# Pairing with an edge strand of HypA: a binder walk-through

## The starting design and how it sits

The target is the hydrogenase maturation factor HypA from Candidatus Bathyarchaeota archaeon, possibly one domain of it. HypA proteins help deliver nickel to hydrogenase enzymes. The binder is a 68-residue minibinder.

Target sequence: MHEFSIASQIISIALAEAKRRYAKRVLEIKIRIGKFSFINPDQLKFSLEAIASMEPSLNGVVFSVSEEDAVAKCIECNYQWIVECKDNPLYHYSPPIVRCPRCNNISKLVKGRDCVIEGICIEV

Starting binder sequence: GIRVRIYENANVSLEVAEELIRRALEQVEGFTIGEIIVEREGDFIVVILEDYNVDPTRIHIFYFKPPQ

In silico complex, binder last:
Amino acid sequence: MHEFSIASQIISIALAEAKRRYAKRVLEIKIRIGKFSFINPDQLKFSLEAIASMEPSLNGVVFSVSEEDAVAKCIECNYQWIVECKDNPLYHYSPPIVRCPRCNNISKLVKGRDCVIEGICIEV
Amino acid sequence: GIRVRIYENANVSLEVAEELIRRALEQVEGFTIGEIIVEREGDFIVVILEDYNVDPTRIHIFYFKPPQ
């Protein structure tokens, strides 16, 4: 359900971009998944392929999925670090509270929560 | 030769544009770039790599968040 809805949005965006540029077809869609987005890459790719099979201009398209490390930034001292991610069920129910290893103040994620189109290759 | 076009709406320094172009170029292979375009689209800086010497023409479009 979650991955299917995201896949639909990705396909819709890619088709709109291809149409704007008068593409004959889309050759590749590159997607970057943040480690704290909690999107399963294999399920997302499966959903993308299923939806794309119904679109003639996406015939033969390649989906390239990569993961992005999560980076936190301390709101007090501006220290930044890569947040190690093991699949922690608590993160699925609420945004993580990450404390700075230097000053123990509250920090926020500045990378690693999103799922975005990184790039599209088209044939015109 | 490669032609580079940075549209005014990109609203980025030349240094930033050069870095984003480098990042885009690292992600392509087997591609003879004829034109590189940098523009802004919504919240993204868009780098477009065109291979105008290939028939049919192939275009890579990369979406970058503005650097902080």

Every structure and outcome below was computed, judged by how a prediction model scored the interface, and none has been confirmed by experiment.

In the model, the binder's fourth strand lay along a target strand and extended it as a sheet. Four binder residues made backbone hydrogen bonds across the seam: Thr57 to the target's Val124, Ile59 to Ile122, Ile61 to Ile120 and Tyr63 to Glu118. The binder numbers rise as the target numbers fall, so the two strands ran antiparallel. Side chains filled in around this seam. Ile59 rested on the target's Ile122 and Val124, Tyr63 covered Ile117, Gly119 and Ile120, and Ile61 lay against Arg21. Between them, Arg58 touched Leu27, His60 touched Cys121, and Phe62 touched Lys30. Pro56, just before the strand, met Glu123.

Beside the seam, the binder's second strand supplied acids. Glu39 formed a salt bridge with the target's Arg21, and Glu41 formed one with Arg20, although Glu41 also sat near the target's Glu17, which carries the same charge.

Each candidate below altered the working design, meaning the best one so far. A candidate predicted to bind better replaced it; otherwise all its changes were dropped.

## Ile61 and its surroundings

The first candidate combined Glu41→His and Ile61→Phe. Binding verdict for the pair in this binder: predicted to be much worsened. Glu41 had bridged Arg20 and Ile61 had lain against Arg21, but the model could not place the altered binder reliably, so no new contacts can be read. One likely factor is that histidine gives up the full negative charge that had faced Arg20.

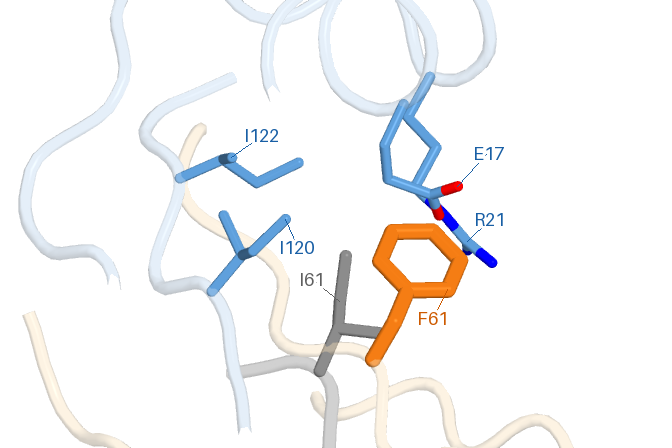
Ile61→Phe, with the new side chain in orange, the old one in gray and target residues Glu17, Arg21, Ile120 and Ile122 in blue, laid onto the earlier pose. In every panel, a dashed line is a polar contact in that particular model; the description keeps to bonds found in a majority of the models.

The next candidate carried Gln27→Leu, Ile61→Leu and Lys65→Glu. The modelled effect on affinity was strongly detrimental. Leu61 kept both the backbone bond to Ile120 and the contact with Arg21. Leu27 kept only a marginal touch on Glu118, losing the one on Lys30, while residue 65 lost its light contact with Asp114. The whole pose shifted, and Pro56 came away from Glu123. Glu65 probably hurt by bringing a negative charge towards the acidic Asp114.

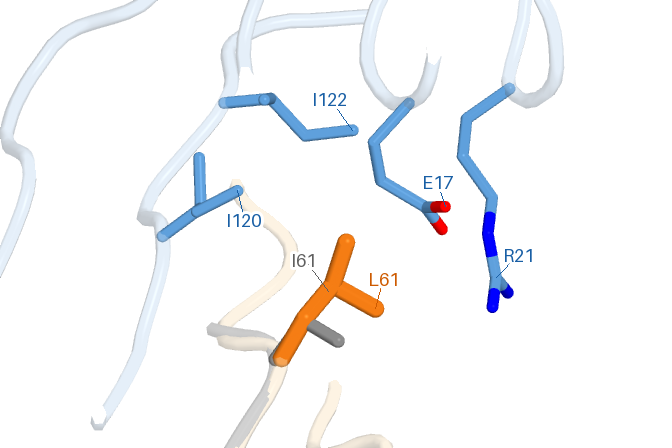
Ile61→Leu beside target residues Glu17, Arg21, Ile120 and Ile122.

Then came Arg58→Met with Ile61→Tyr. Introduced into this binder, the pair was a severe setback for predicted binding. Arg58 had rested on Leu27 and Ile61 on Arg21, and the model found no dependable arrangement for their replacements. Tyrosine is much bulkier than isoleucine, so crowding beside the seam is a reasonable suspicion, though Met58 may share the blame.

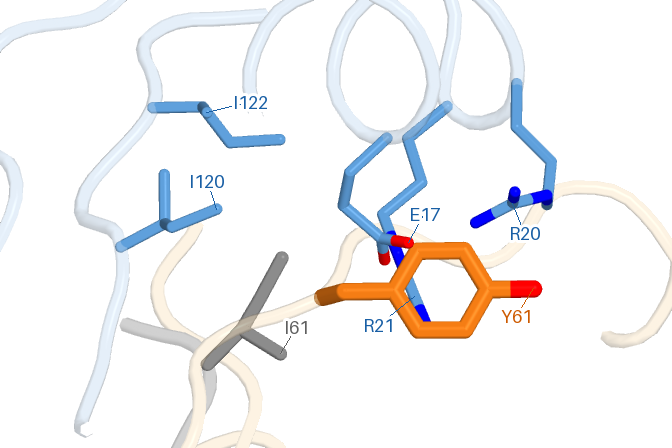
Ile61→Tyr laid onto the earlier pose, with target residues Glu17, Arg20, Arg21, Ile120 and Ile122.

Another candidate paired Ile61→Arg with Lys65→Arg. The way I see it, this was a large loss for binding, as far as the prediction goes. The complex was again left without a trustworthy pose. Arg65 kept the positive charge of the lysine it replaced, near Asp114. Arg61 put a new positive charge where isoleucine had lain against the target's Arg21, and repulsion there is the likelier problem.

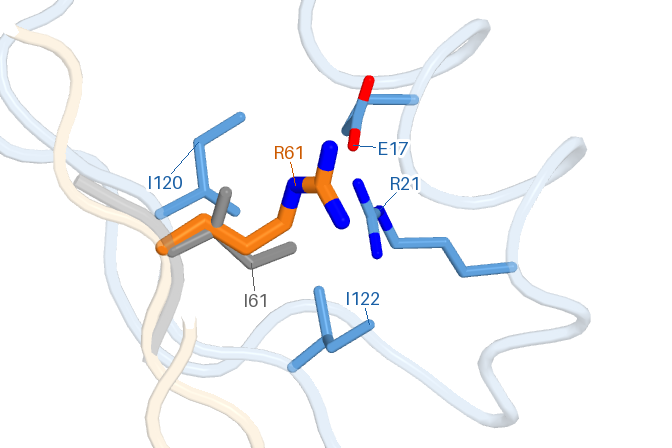
Ile61→Arg laid onto the earlier pose, with target residues Glu17, Arg21, Ile120 and Ile122.

## Along the seam, from Pro56 to Tyr63

Thr57→Gly and Ile59→Thr were tried together. Binding verdict: much worse, by prediction. Both backbone bonds survived, Gly57 to Val124 and Thr59 to Ile122. The side chains fared less well, since neither residue now packed against Val124, although Thr59 still met Ile122. The pose also shifted, and Glu39 lost its salt bridge with Arg21. The likely lesson is that backbone pairing alone was not enough once the side chains beside it had shrunk.

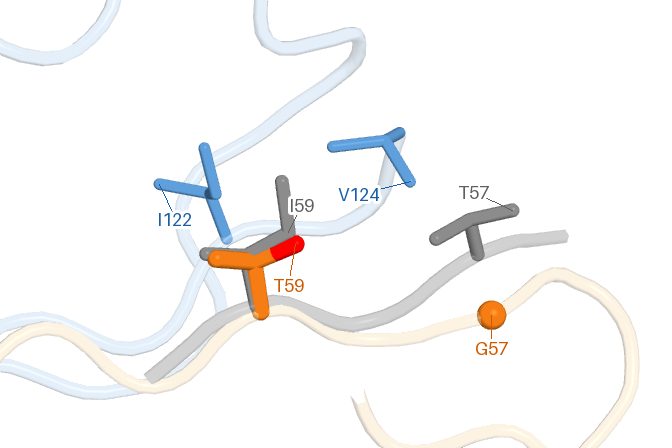
Ile59→Thr and Thr57→Gly beside target residues Ile122 and Val124.

The following candidate held Glu39→Thr, Ile61→Pro and Phe62→Tyr. The expected effect on affinity was detrimental, and heavily so. Before the changes, Glu39 had bridged Arg21, Ile61 had paired with Ile120, and Phe62 had touched Lys30. Afterwards no pose could be relied on. Proline fits poorly into a strand that pairs through its backbone, which makes it a strong suspect, but the three changes were not separated.

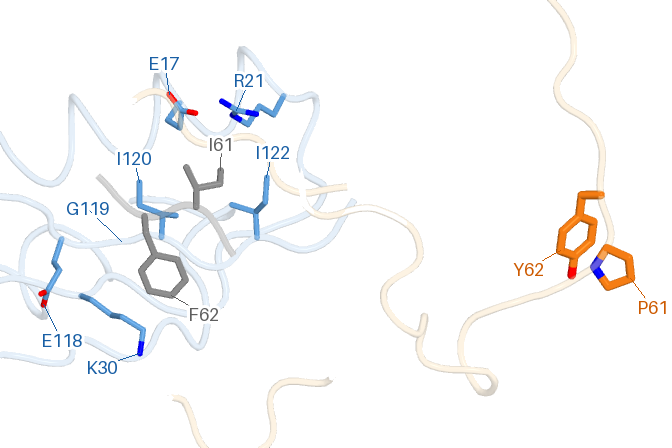
Ile61→Pro and Phe62→Tyr laid onto the earlier pose, with target residues Arg21, Lys30, Glu118 and Ile120 among those drawn.

Glu41→Asp was next combined with Tyr63→Asn. Introduced into this binder, the two amounted to a major setback for predicted binding. The model lost confidence in the complex. Asp41 kept the acid's charge, whereas Asn63 replaced a broad aromatic ring, which had covered Ile117, Gly119 and Ile120, with a small polar group. That second loss seems the more probable cause.

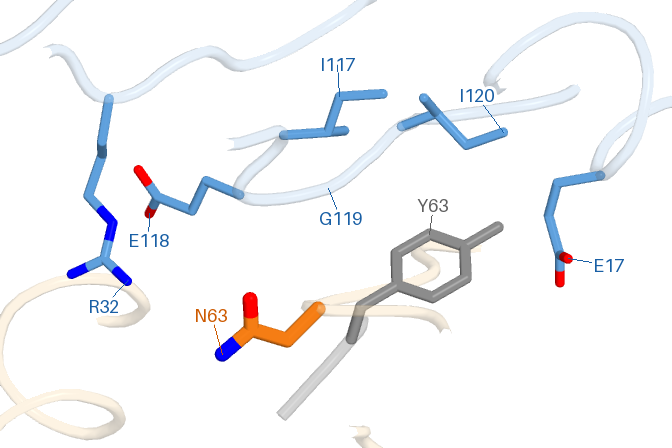
Tyr63→Asn beside target residues Arg32, Ile117, Glu118, Gly119 and Ile120, among others.

Pro56→Tyr, His60→Phe and Ile61→Asn arrived as a set. To my eye this was a big loss for binding, again only as modelled. The original residues had touched Glu123, Cys121 and Arg21 in turn, and none of the replacements could be placed with any certainty. Asn61 probably contributed by putting a polar amide where a greasy side chain had been.

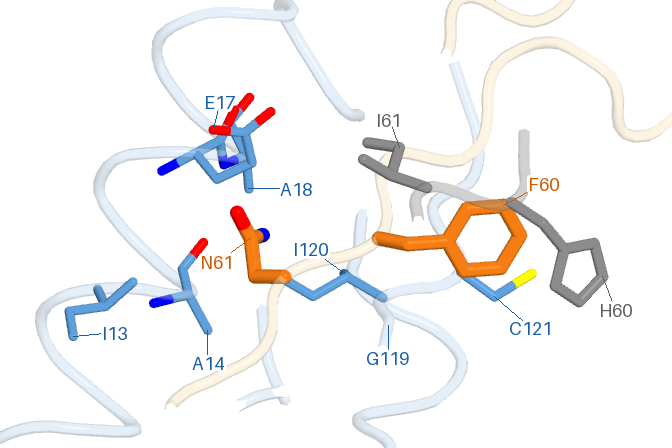
Ile61→Asn and His60→Phe laid onto the earlier pose, with target residues Glu17, Gly119, Ile120 and Cys121 among those drawn.

Ile59→Met and Ile61→Met changed two seam residues at once. Binding verdict: far worse than the working design, the model predicted. Both isoleucines had paired through their backbones, and Ile59 had also covered Ile122 and Val124. No settled pose remained. Methionine is greasy too, so its longer, more flexible side chain is the likelier drawback.

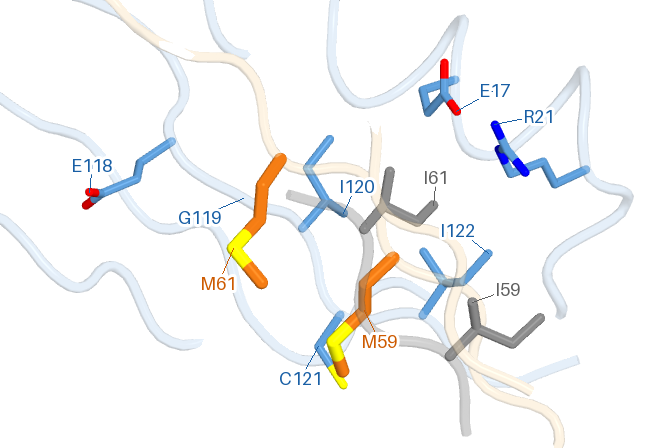
Ile61→Met and Ile59→Met laid onto the earlier pose, with target residues Arg21, Ile120, Cys121 and Ile122 among those drawn.

## The flanks: Ile48 and Lys65

One candidate joined Ile48→Gln to Ile61→Leu. The computed effect on affinity was sharply detrimental. Ile48 had only grazed Arg21, so little direct contact was at stake there, yet the model no longer gave a firm pose. Swapping a greasy residue for a polar one at 48 may have mattered, but Leu61 cannot be excluded.

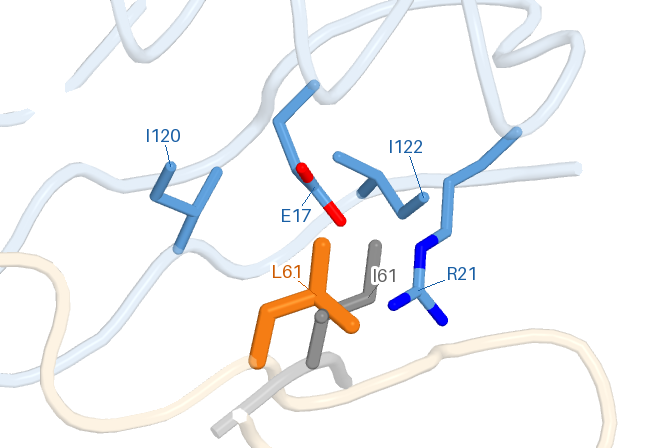
Ile61→Leu beside target residues Glu17, Arg21, Ile120 and Ile122.

Ile48→Gln returned, this time with Lys65→Arg. Introduced into this binder, the combination was a serious setback for predicted binding, and the pose was again uncertain. Both original residues had made only slight contacts, with Arg21 and Asp114. Arg65 preserved the charge, so the polar Gln48 is the easier change to suspect.

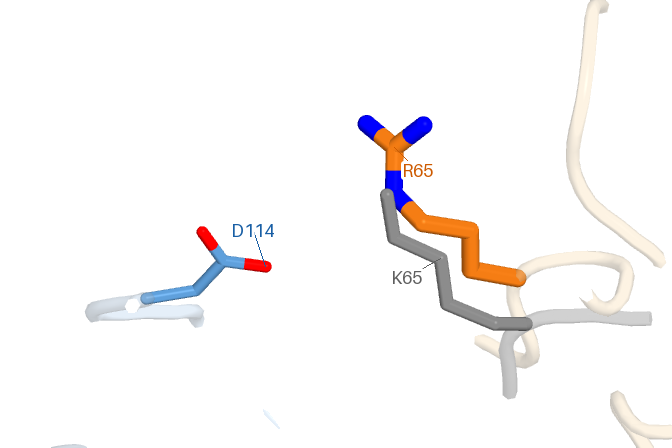
Lys65→Arg beside target residue Asp114.

## The acidic strand and the ends of the seam

Glu41→Tyr was paired with Arg58→Glu. I read this as a heavy loss for binding, on the model's evidence. Glu41's bridge to Arg20 and Arg58's contact with Leu27 had no readable successors. Tyrosine has no negative charge to offer Arg20, a plausible part of the damage.

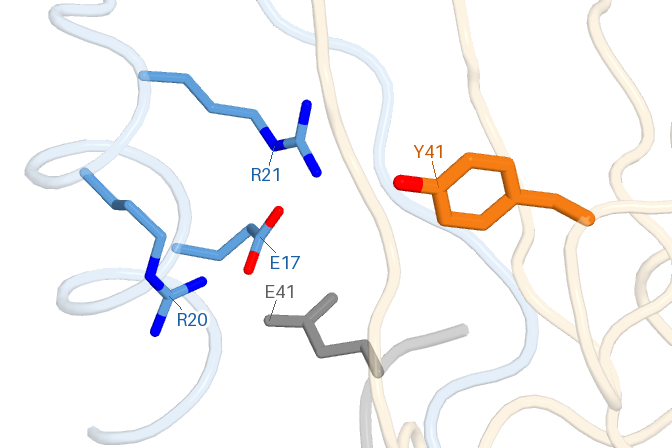
Glu41→Tyr laid onto the earlier pose, with target residues Glu17, Arg20 and Arg21.

His60→Arg, Ile61→Asn and Tyr63→Glu were introduced together. Binding verdict: greatly worsened, according to the prediction. Three neighbouring strand residues had changed, and the model could not say where they went. Glu63 probably did harm, since it swapped an aromatic ring for a negative charge close to the target's own Glu118.

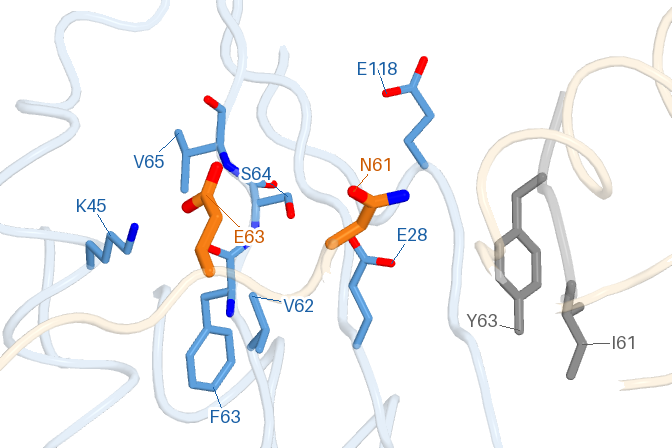
Tyr63→Glu and Ile61→Asn laid onto the earlier pose, with target residues Glu28, Lys45, Phe63 and Glu118 among those drawn.

Gln27→Glu, Ile33→Asp and Tyr63→Phe followed. The predicted effect on affinity was strongly detrimental. Gln27 had brushed Lys30 and Glu118, and Ile33 had touched nothing steadily. Phe63 kept the ring and lost only the hydroxyl. With no reliable pose, the contacts don't show which change was responsible.

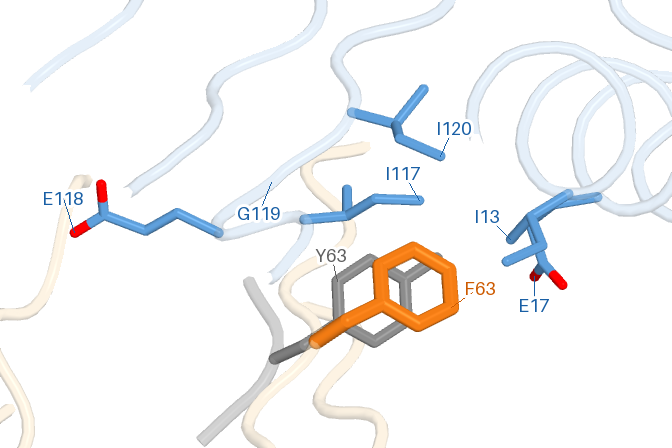
Tyr63→Phe beside target residues Ile13, Glu17, Ile117, Glu118, Gly119 and Ile120.

Glu39→Gln, Ile59→Tyr and Ile61→Met formed another trio. Introduced into this binder, they were a profound setback for predicted binding, with no dependable pose. Gln39 is close in size to glutamate but uncharged, so losing the salt bridge with Arg21 may have contributed alongside the two seam changes.

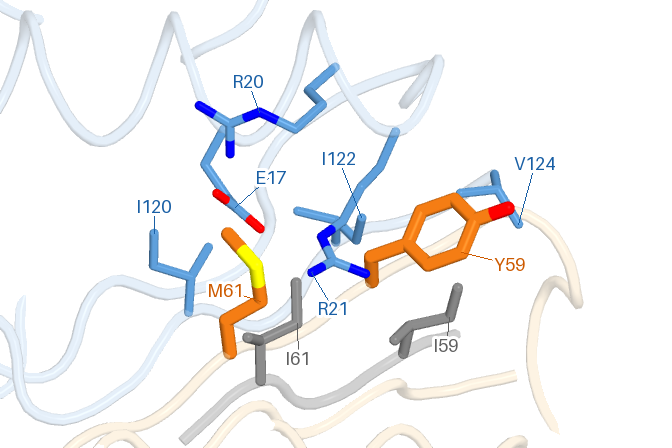
Ile61→Met and Ile59→Tyr laid onto the earlier pose, with target residues Arg21, Ile120, Ile122 and Val124 among those drawn.

## The 32–33 loop, the seam and its flank

Thr32→Glu and Ile33→Asp altered a binder loop. The way I see it, this was a clear gain for binding, at least as predicted, and both changes entered the working design. Neither residue had a steady target contact before or after, so direct contacts do not explain the improvement.

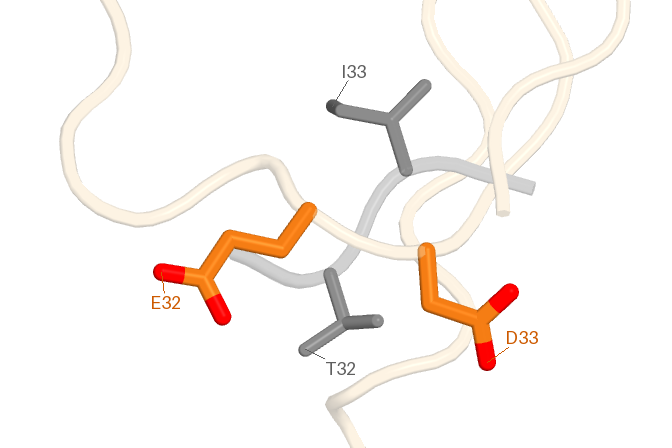
Thr32→Glu and Ile33→Asp, with no target residue close enough to be drawn.

On that background, Ile59→Ala and Ile61→Ala were tried. Binding verdict: much worse, by the model's estimate. The pose became unreliable, and both changes were dropped. Alanine is greasy but small, so lost coverage of the target beside the seam is the likely reason.

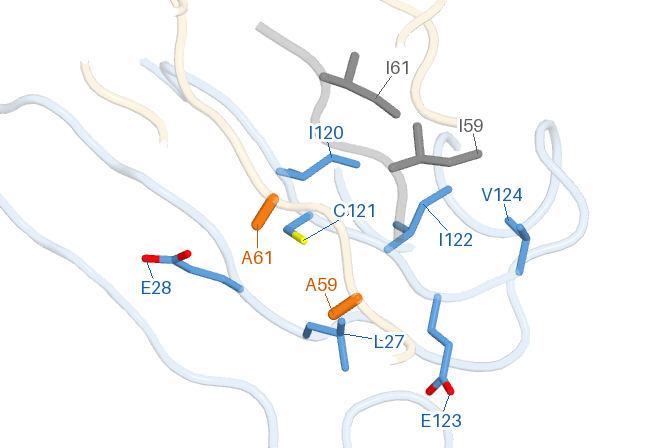
Ile61→Ala and Ile59→Ala laid onto the earlier pose, with target residues Ile120, Cys121, Ile122 and Val124 among those drawn.

Glu41→Asp, Ile48→Val and Thr57→Ile were then combined. The predicted effect on affinity was beneficial, a plain improvement, and all three were kept. In the working design Glu41 had bridged both Arg20 and Arg21; Asp41 bridged neither and still sat near Glu17. Val48 stayed against Arg21. Ile57 held its backbone bond to Val124 but no longer packed on that residue. These contacts show losses rather than gains, so they do not account for the result.

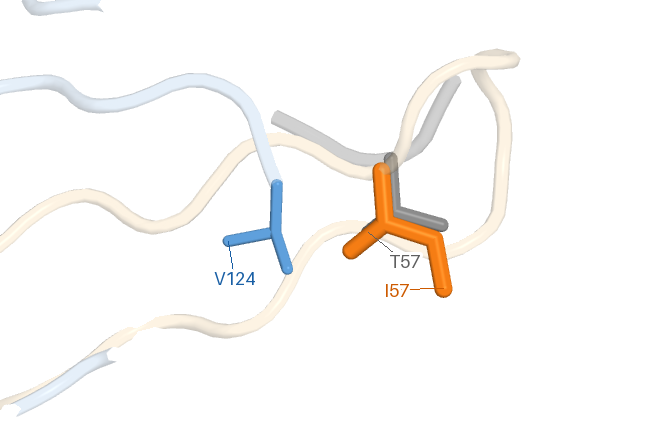
Thr57→Ile beside target residue Val124.

This was the best design of the run, predicted to be far better than the starting one. It carried Thr32→Glu, Ile33→Asp, Glu41→Asp, Ile48→Val and Thr57→Ile. Its modelled interface was confident and included two polar contacts from unchanged residues: a hydrogen bond from Gln27 to Lys30 and a salt bridge from Lys65 to Asp114.

Best binder sequence: GIRVRIYENANVSLEVAEELIRRALEQVEGFEDGEIIVERDGDFIVVVLEDYNVDPIRIHIFYFKPPQ

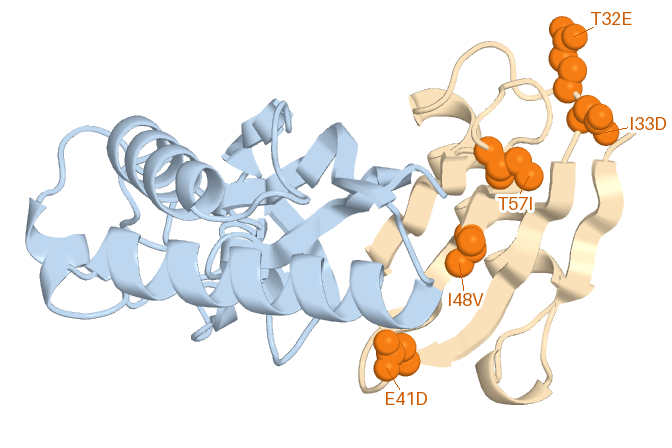
The whole final complex, target in pale blue and binder in pale orange, with the side chains that differ from the start as orange spheres.

## What this target wants from a binder

The predictions favor a binder strand that pairs with target residues 118 to 124 through its backbone, at binder positions 57, 59, 61 and 63. Positions 59 and 61 did best as isoleucine. Larger, smaller, polar and more flexible replacements all appeared in losing candidates, as did leucine at 61. Those changes always came in company, so the preference is strong but not proven for either position alone. Tyrosine was favored at 63, where asparagine, glutamate and even phenylalanine appeared only in losing combinations.

Around the seam, the predictions favor keeping Pro56, Arg58 and His60, though each was tested only alongside other changes. Opposite the target's Arg21, they favor glutamate at 39. At 41 an acid looks suitable, and the best design had aspartate there without any salt bridge. A small greasy residue suits 48, where glutamine fared badly twice. Lysine at 65 matches the target's Asp114.

The things to avoid, on this evidence, are proline within the pairing strand, positive charge beside Arg21, and negative charge near Asp114 or Glu118. The gain from acids at 32 and 33 is a reminder that residues away from the interface can matter in the predictions too, for reasons the contacts do not reveal.